A binder for this site has to fit a mixed surface: an exposed strand offering backbone hydrogen bonds, and beside it a helix where leucines sit among polar and charged side chains. The target is a RusA family crossover junction endodeoxyribonuclease from Auritidibacter ignavus, and the binder is a 76-residue miniprotein. All structures and binding outcomes here are computational predictions, not assay results.

Target sequence: MTPDEILGLPEGYLSLLAQEPSIEFTVPGNPVPKGRPRVTKTGHTYTPERTLNAELAILTAYTKAGGRKHHNKTTRFTVVMIFDLDHRRRVDIDNLQKTVLDGLNKWAWADDTQVTKVHAMKRHVPKGQAKTTITIYQHDPT

Starting binder: DDDDEEFIDEEESEALKDFLFEFLVVIRENRKNPKVKSKALKKLDAKYDEYKENGHIFLAEAFANFAKYAKELAKQ

Co-folded model of the target and the binder:
């Protein structure tokens, strides 16, 4: 039984915390869930502008933290997401994760299939302290 | 209220992300060239004004955030 299993943690979580992250950054404001896209009969997809704004805010924070565009398709990534919400309205954590992954896709990794693990949690924080903390770890497949 | 929400084409959305990322790279790599920085910041202000005047509030906010970061980066 691994230490992770004894503590009720996801497999490999403690080993992950011992690694130096590739990058860590914070996005201010309440986390925004991925909005429902619309698809036309011809297959064109439309995204709510609020969703795009949230994705742009994530990409901006990544870039401000020194993030670079990754072209490599062999590197694997683990992403840790901490969502601090200052409201009690219902929001699904999977939709919060989608905003982050879509905002970083093609920049933090070349292809979203390179993200092999996601650890996410929601927390409640005092009014005005809402944010998203994103930590990215790289793993060489070799 | 979802019916009243503004939408953007996915291809246009991706092109905007590409533009803004490339824009921040240009600012980061040209910190000591005030002419390049001034021209780039004017483009952001113009896009902000365009979106704000046409009621695209969330996109205007995105460009305001980029302008703030770009100005901070330009001072380094």
């Amino acid at each position: 039984m691994t230490p992770d299993e004894i503590l009720g943690l996801p497999e490999g979580y403690l080993s992950l915390l011992a690694q130096e992250p590739s990058i860590e950054f914070t996005v201010p404001g309440n986390p925004v869930p991925k909005g429902r896209p619309r698809v036309t009969k011809t297959g064109h997809t439309y995204t709510p502008e609020r969703t795009l704004n949230a994705e742009l805010a994530i990409l901006t924070a990544y870039t401000k933290a020194g993030g670079r565009k990754h072209h490599n398709k062999t590197t694997r990534f683990t992403v840790v997401m901490i969502f601090d919400l200052d409201h009690r309205r219902r929001v699904d954590i999977d939709n919060l994760q989608k905003t982050v992954l879509d905002g970083l896709n093609k920049w933090a990794w070349a292809d979203d299939t390179q993200v092999t693990k996601v650890h996410a949690m929601k927390r409640h924080v005092p009014k005005g302290q809402a944010k998203t903390t994103i930590t990215i770890y790289q793993h060489d497949p070799t | 209220d979802d019916d009243d929400e503004e939408f953007i084409d996915e291809e246009e959305s991706e092109a905007l992300k590409d533009f803004l990322f490339e824009f921040l790279v240009v600012i980061r790599e040209n910190r000591k060239n005030p002419k390049v920085k001034s021209k780039a910041l004017k483009k952001l202000d113009a896009k902000y004004d365009e979106y704000k005047e046409n009621g695209h509030i969330f996109l205007a906010e995105a460009f305001a955030n980029f302008a703030k970061y770009a100005k901070e980066l330009a001072k380094q």

The first candidate, I57G, is predicted to bind less strongly than the starting design. Binder I57, in the third helix, has no steady target contact, and the variant has no reliable pose. Contacts do not explain the loss, though glycine may loosen the helix.

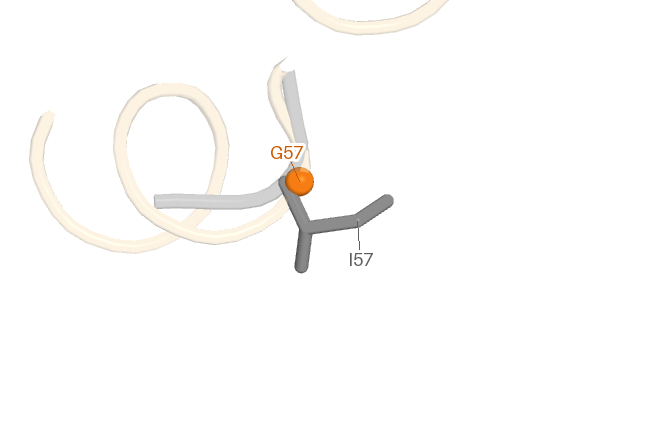
I57G laid onto the earlier design's pose, with the old side chain gray, the new one orange, and no target residue (blue in the close-ups) near enough to draw. Here and below, any dashes link polar atoms that lie close in one sampled model; the discussion ignores those that don't recur across predictions.

The binder bearing F58Q is predicted to stick far worse than the best design so far. F58, also in the third helix, rests against target E49, R50 and N53, and its backbone hydrogen-bonds to N53. With glutamine the pose becomes uncertain, suggesting that this arrangement depends on the ring.

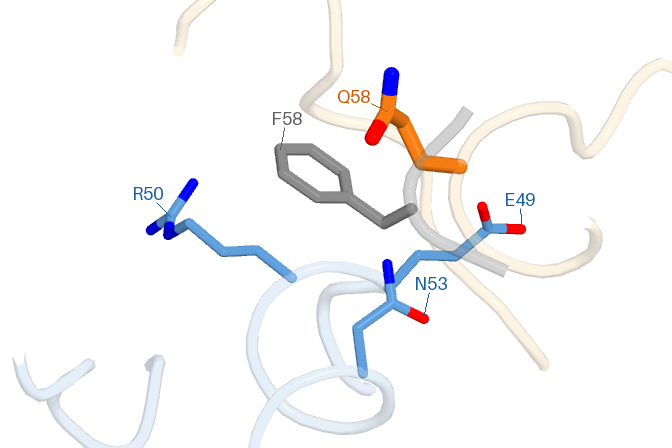
F58Q beside target E49, R50 and N53.

With E10D, predicted binding is about the same. At the start of the binder's first helix, either acid touches target T45, pairs with its backbone and hydrogen-bonds to T47. Aspartate adds a hydrogen bond to T45 without evident benefit, so E10 stays.

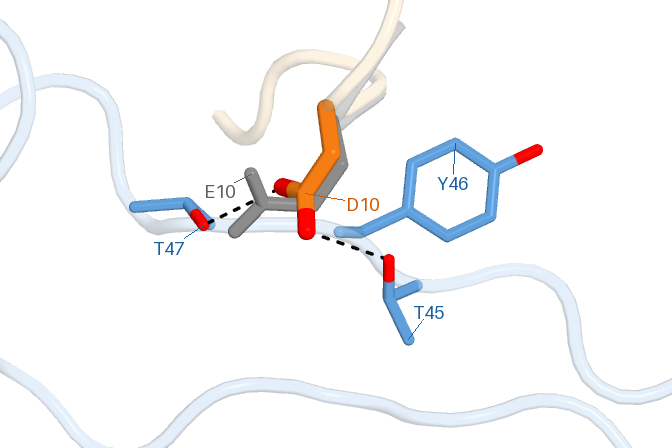
E10D beside target T45, Y46 and T47.

The F7H variant's modelled engagement with the target fades. F7, on the binder's short strand, nestles among target R38, Y46, T47 and P48. Histidine yields no dependable pose, perhaps because its smaller, more polar ring covers this patch poorly.

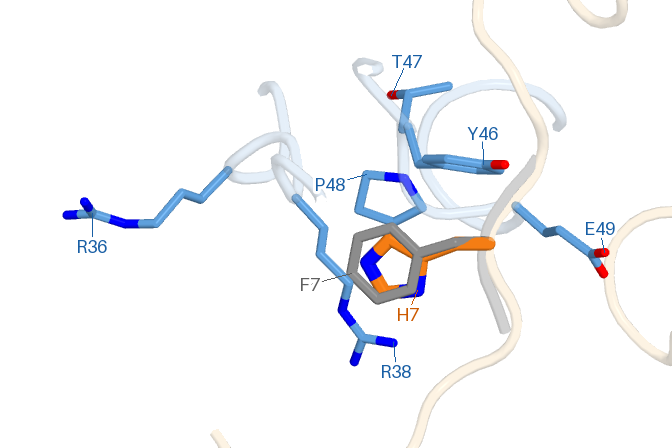
F7H among target R38, Y46, T47 and P48.

Under F58K, the interface is expected to become far weaker. Lysine could in principle pair with target E49, but the complex cannot be placed with confidence. A flexible chain apparently cannot replace the ring's contacts with target E49, R50 and N53 in this design.

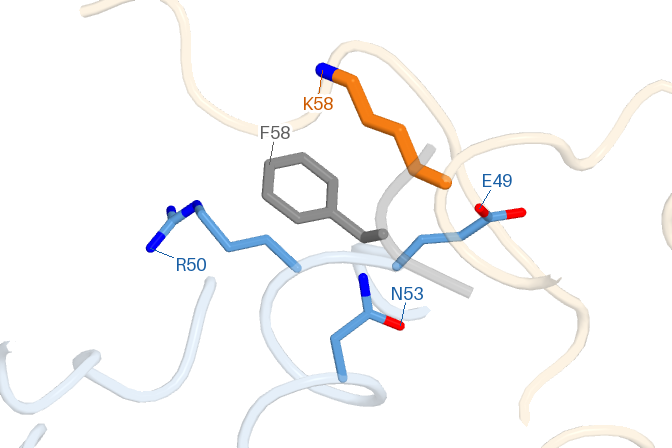
F58K beside target E49, R50 and N53.

The F58D variant is predicted to bind far less strongly. Aspartate gives up the ring's broad surface and puts a negative charge near target E49 as well as R50. No trustworthy pose emerges, so neither charge substitutes for phenylalanine here.

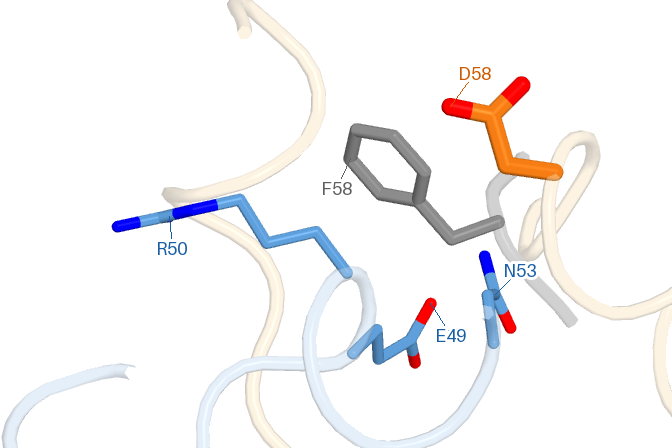
F58D beside target E49, R50 and N53.

The binder bearing I8T is expected to stick far worse than the best design so far. I8 pairs its backbone with target T47 and lays its side chain against E49 and L52. Threonine keeps the branched shape but is smaller and polar, and the pose becomes unreliable, probably for want of hydrophobic contact.

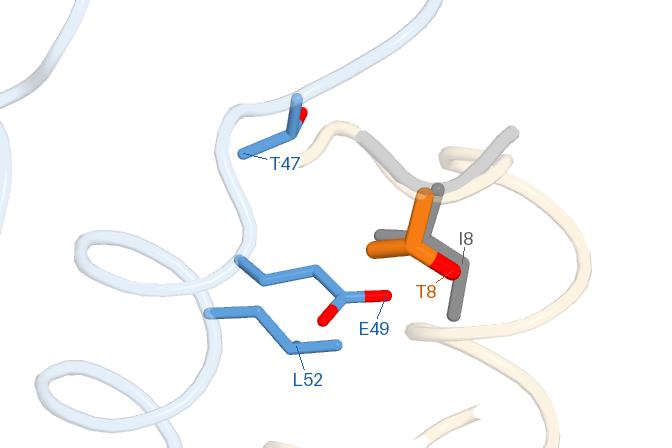
I8T beside target T47, E49 and L52.

With F58M, predicted binding is diminished, though less severely than with glutamine, lysine or aspartate. Methionine may mimic some of the ring's nonpolar contact with target E49, R50 and N53, but without a credible pose this remains a guess.

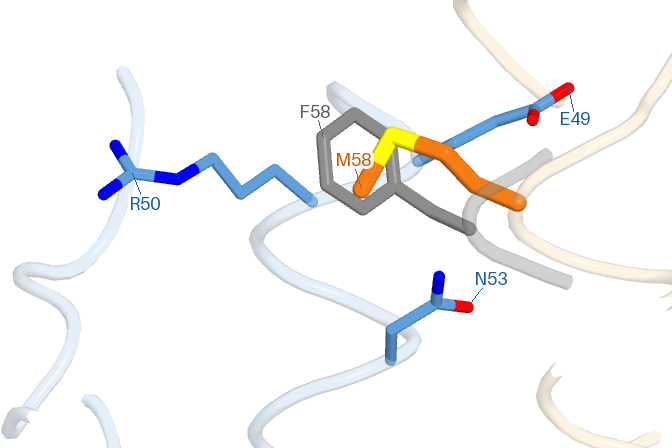
F58M beside target E49, R50 and N53.

The F7E variant's computed engagement weakens. Glutamate might reach target R38, but it cannot offer a flat face to Y46 and P48, and no settled pose results. Like histidine, it points to a preference for a large nonpolar ring.

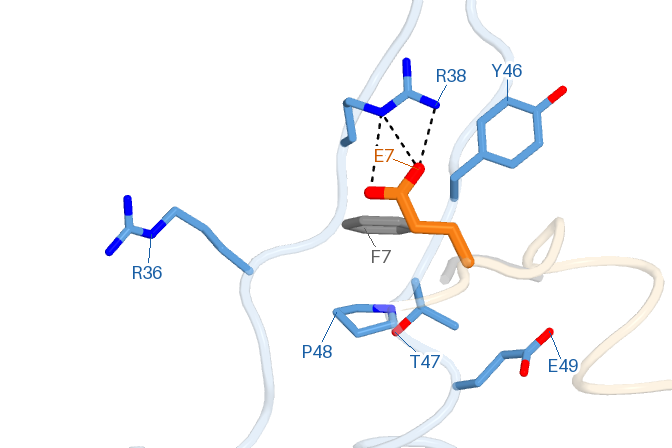
F7E among target R38, Y46, T47 and P48.

Under F66H, the interface is predicted to become stronger. In the binder's third helix, phenylalanine simply touches target T60, whereas histidine also hydrogen-bonds to it, a plausible source of the gain. Binder K17, F21 and R28 pick up contacts with target L59, T63 and G66, respectively, while binder F58, E61 and A62 lose their hydrogen bonds or close contact with target N53. F66H is carried forward into the best design so far.

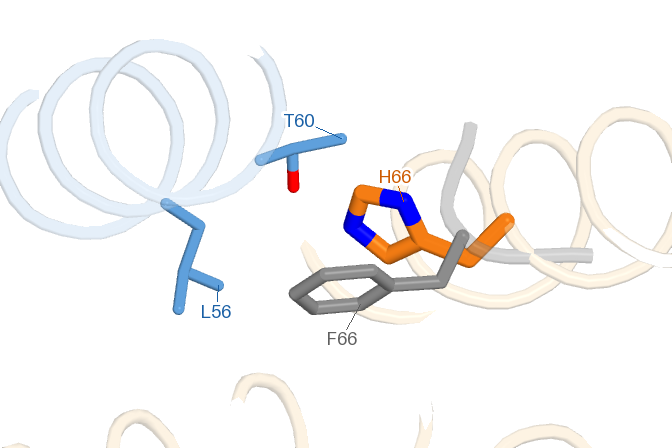
F66H beside target L56 and T60.

The I8L variant is predicted to bind less strongly than this design. Leucine keeps the backbone pairing with target T47 and the contact with L52, but loses E49. Taken with I8T, this suggests that the position needs both isoleucine's nonpolar bulk and its strand-favoring branch.

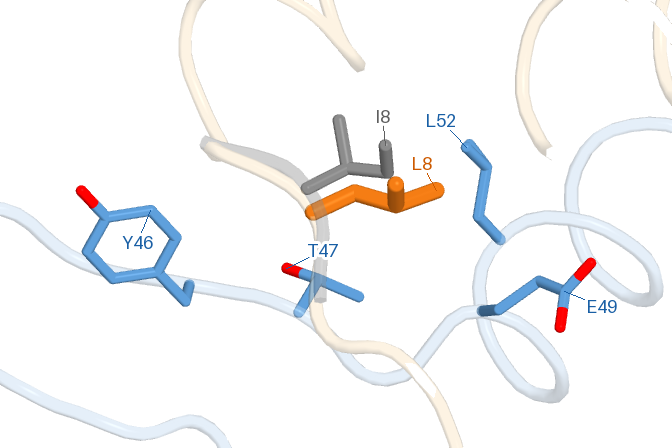
I8L beside target Y46, T47, E49 and L52.

The binder bearing F58K, now alongside H66, is predicted to stick far better than the best design so far. In this background F58 only grazes target E49 and N53, and lysine makes no steady target contact. Binder K17 trades close contact with target E55 for L56, binder A62 regains target N53, and binder E14 approaches the like-charged target E55.

These shifts do not clearly explain so large a gain. Possibly the ring has little left to do once H66 is present, and lysine better suits an exposed spot. The mutation that cost so much in the starting design is carried forward.

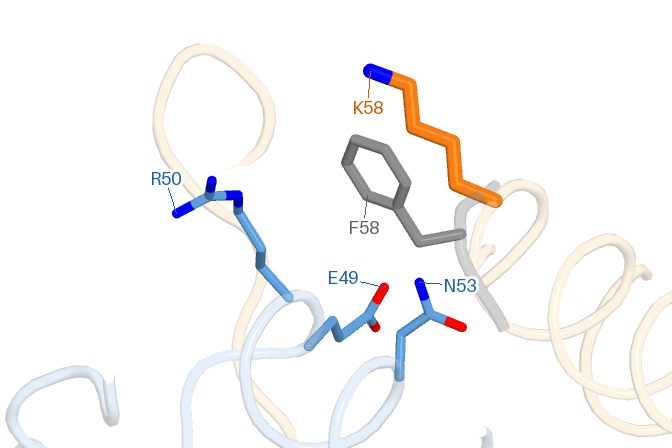
F58K in the H66 background, beside target E49, R50 and N53.

With D9P, predicted binding is enhanced. Both residues lie against target Y46, and the only change elsewhere is that binder A62 eases away from target N53. Proline may stiffen the backbone where the strand meets the first helix, and its ring suits an aromatic neighbor. D9P is kept.

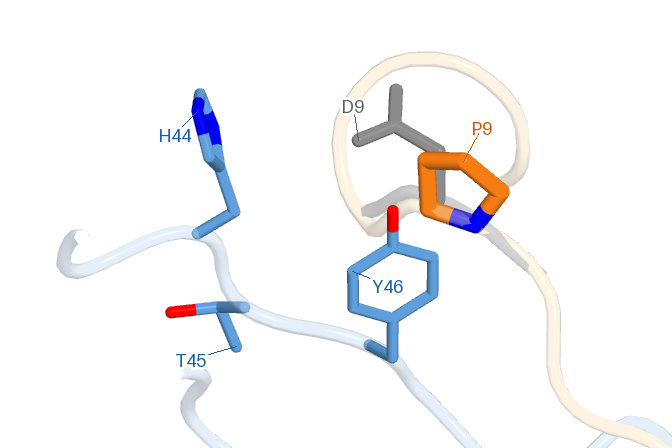
D9P beside target H44, T45 and Y46.

The S13I variant's modelled engagement falls sharply. Serine, in the first helix, touches target L52, and isoleucine reaches T47 as well. Other contacts form, including binder L16 with target L56, but binder E6 and K17 lose close contact with target E49 and L52, respectively. The extra bulk may disturb how the strand and helix sit together.

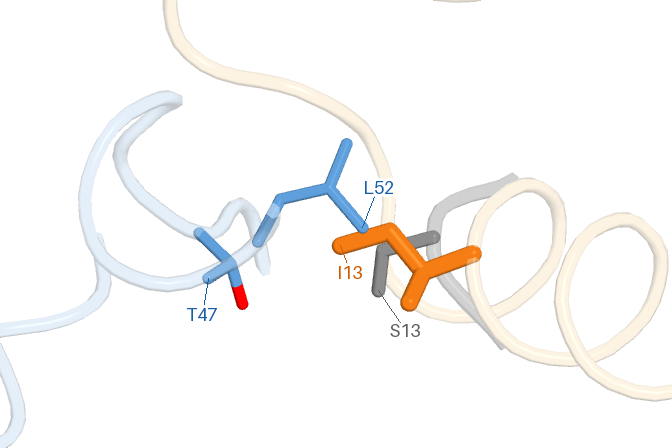
S13I beside target T47 and L52.

Under A62F, the interface is expected to become far weaker. Alanine, in the third helix, only brushes target N53, while phenylalanine presses against L56 and A57. Binder H66 loses the hydrogen bond it has by now formed with target N53, and binder K17 leaves target L52. The ring probably crowds out better interactions than it supplies.

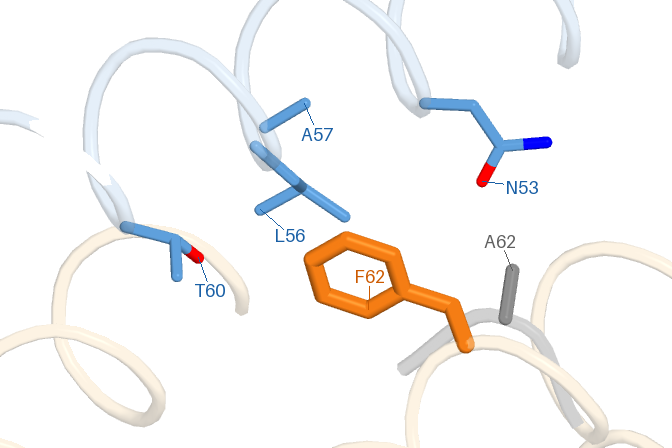
A62F among target N53, L56, A57 and T60.

The E5D variant is predicted to bind about as strongly as the best design so far. Glutamate, in the binder's N-terminal loop, touches target P48 and forms a salt bridge with R50, while the shorter aspartate holds neither. These peripheral contacts seem to matter little, and E5 stays.

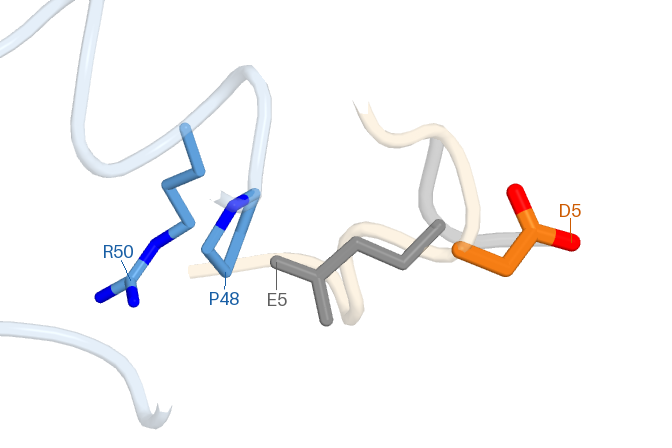
E5D beside target P48 and R50.

The binder bearing H56K is predicted to stick far worse than the best design so far. H56, in the loop before the third helix, rests on target E49 and hydrogen-bonds to it. Lysine finds no steady partner despite its complementary charge. The first helix also rearranges its contacts: binder L16 and F21 gain target L56, while binder S13, K17 and L20 lose target L52, W107 and L56, respectively. Histidine's geometry appears to count for more than a positive charge.

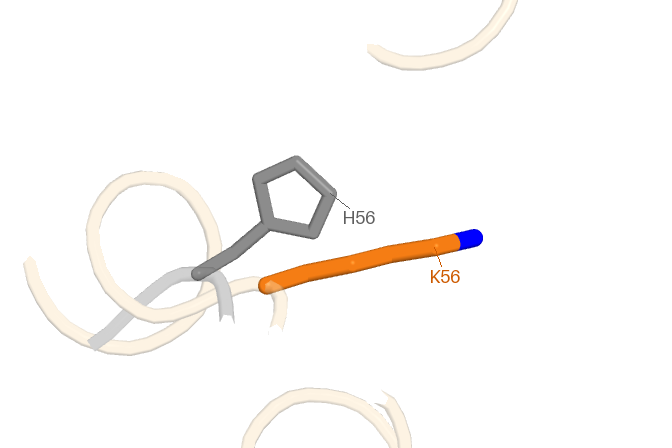
H56K with the old binder laid onto the new pose and no target residue close enough to draw.

The best design overall combines D9P, F58K and F66H. It has a confidently modelled interface and is predicted to bind far better than the start.

Final binder: DDDDEEFIPEEESEALKDFLFEFLVVIRENRKNPKVKSKALKKLDAKYDEYKENGHIKLAEAFANHAKYAKELAKQ

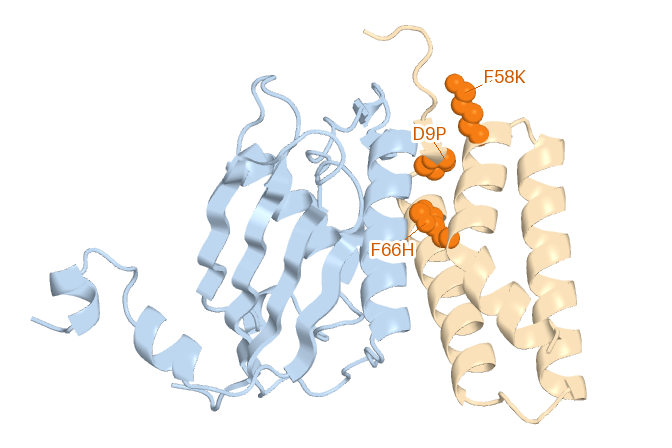
The final complex, with the target pale blue, the binder pale orange and the side chains changed from the start as orange spheres.

The predictions favor a binder that pairs its backbone with target T45, T47 and E49. Along that stretch they favor a nonpolar aromatic at binder position 7, isoleucine at 8 and proline at 9, while either acid serves at 5 and 10. Against the target helix, they favor histidine at binder 56 for target E49, and at binder 66 for the surface around target N53 and T60. Binder L20, F21 and L24 supply hydrophobic contact and K17 a salt bridge to target E55, although no mutation tests them.

The predictions also favor small side chains at binder 13 and 62, and disfavor glycine at 57 and polar residues at 7 and 8. Binder position 58 depends on context: phenylalanine is preferred while it lies against the target, and lysine once H66 is present and the ring has lost most of that contact.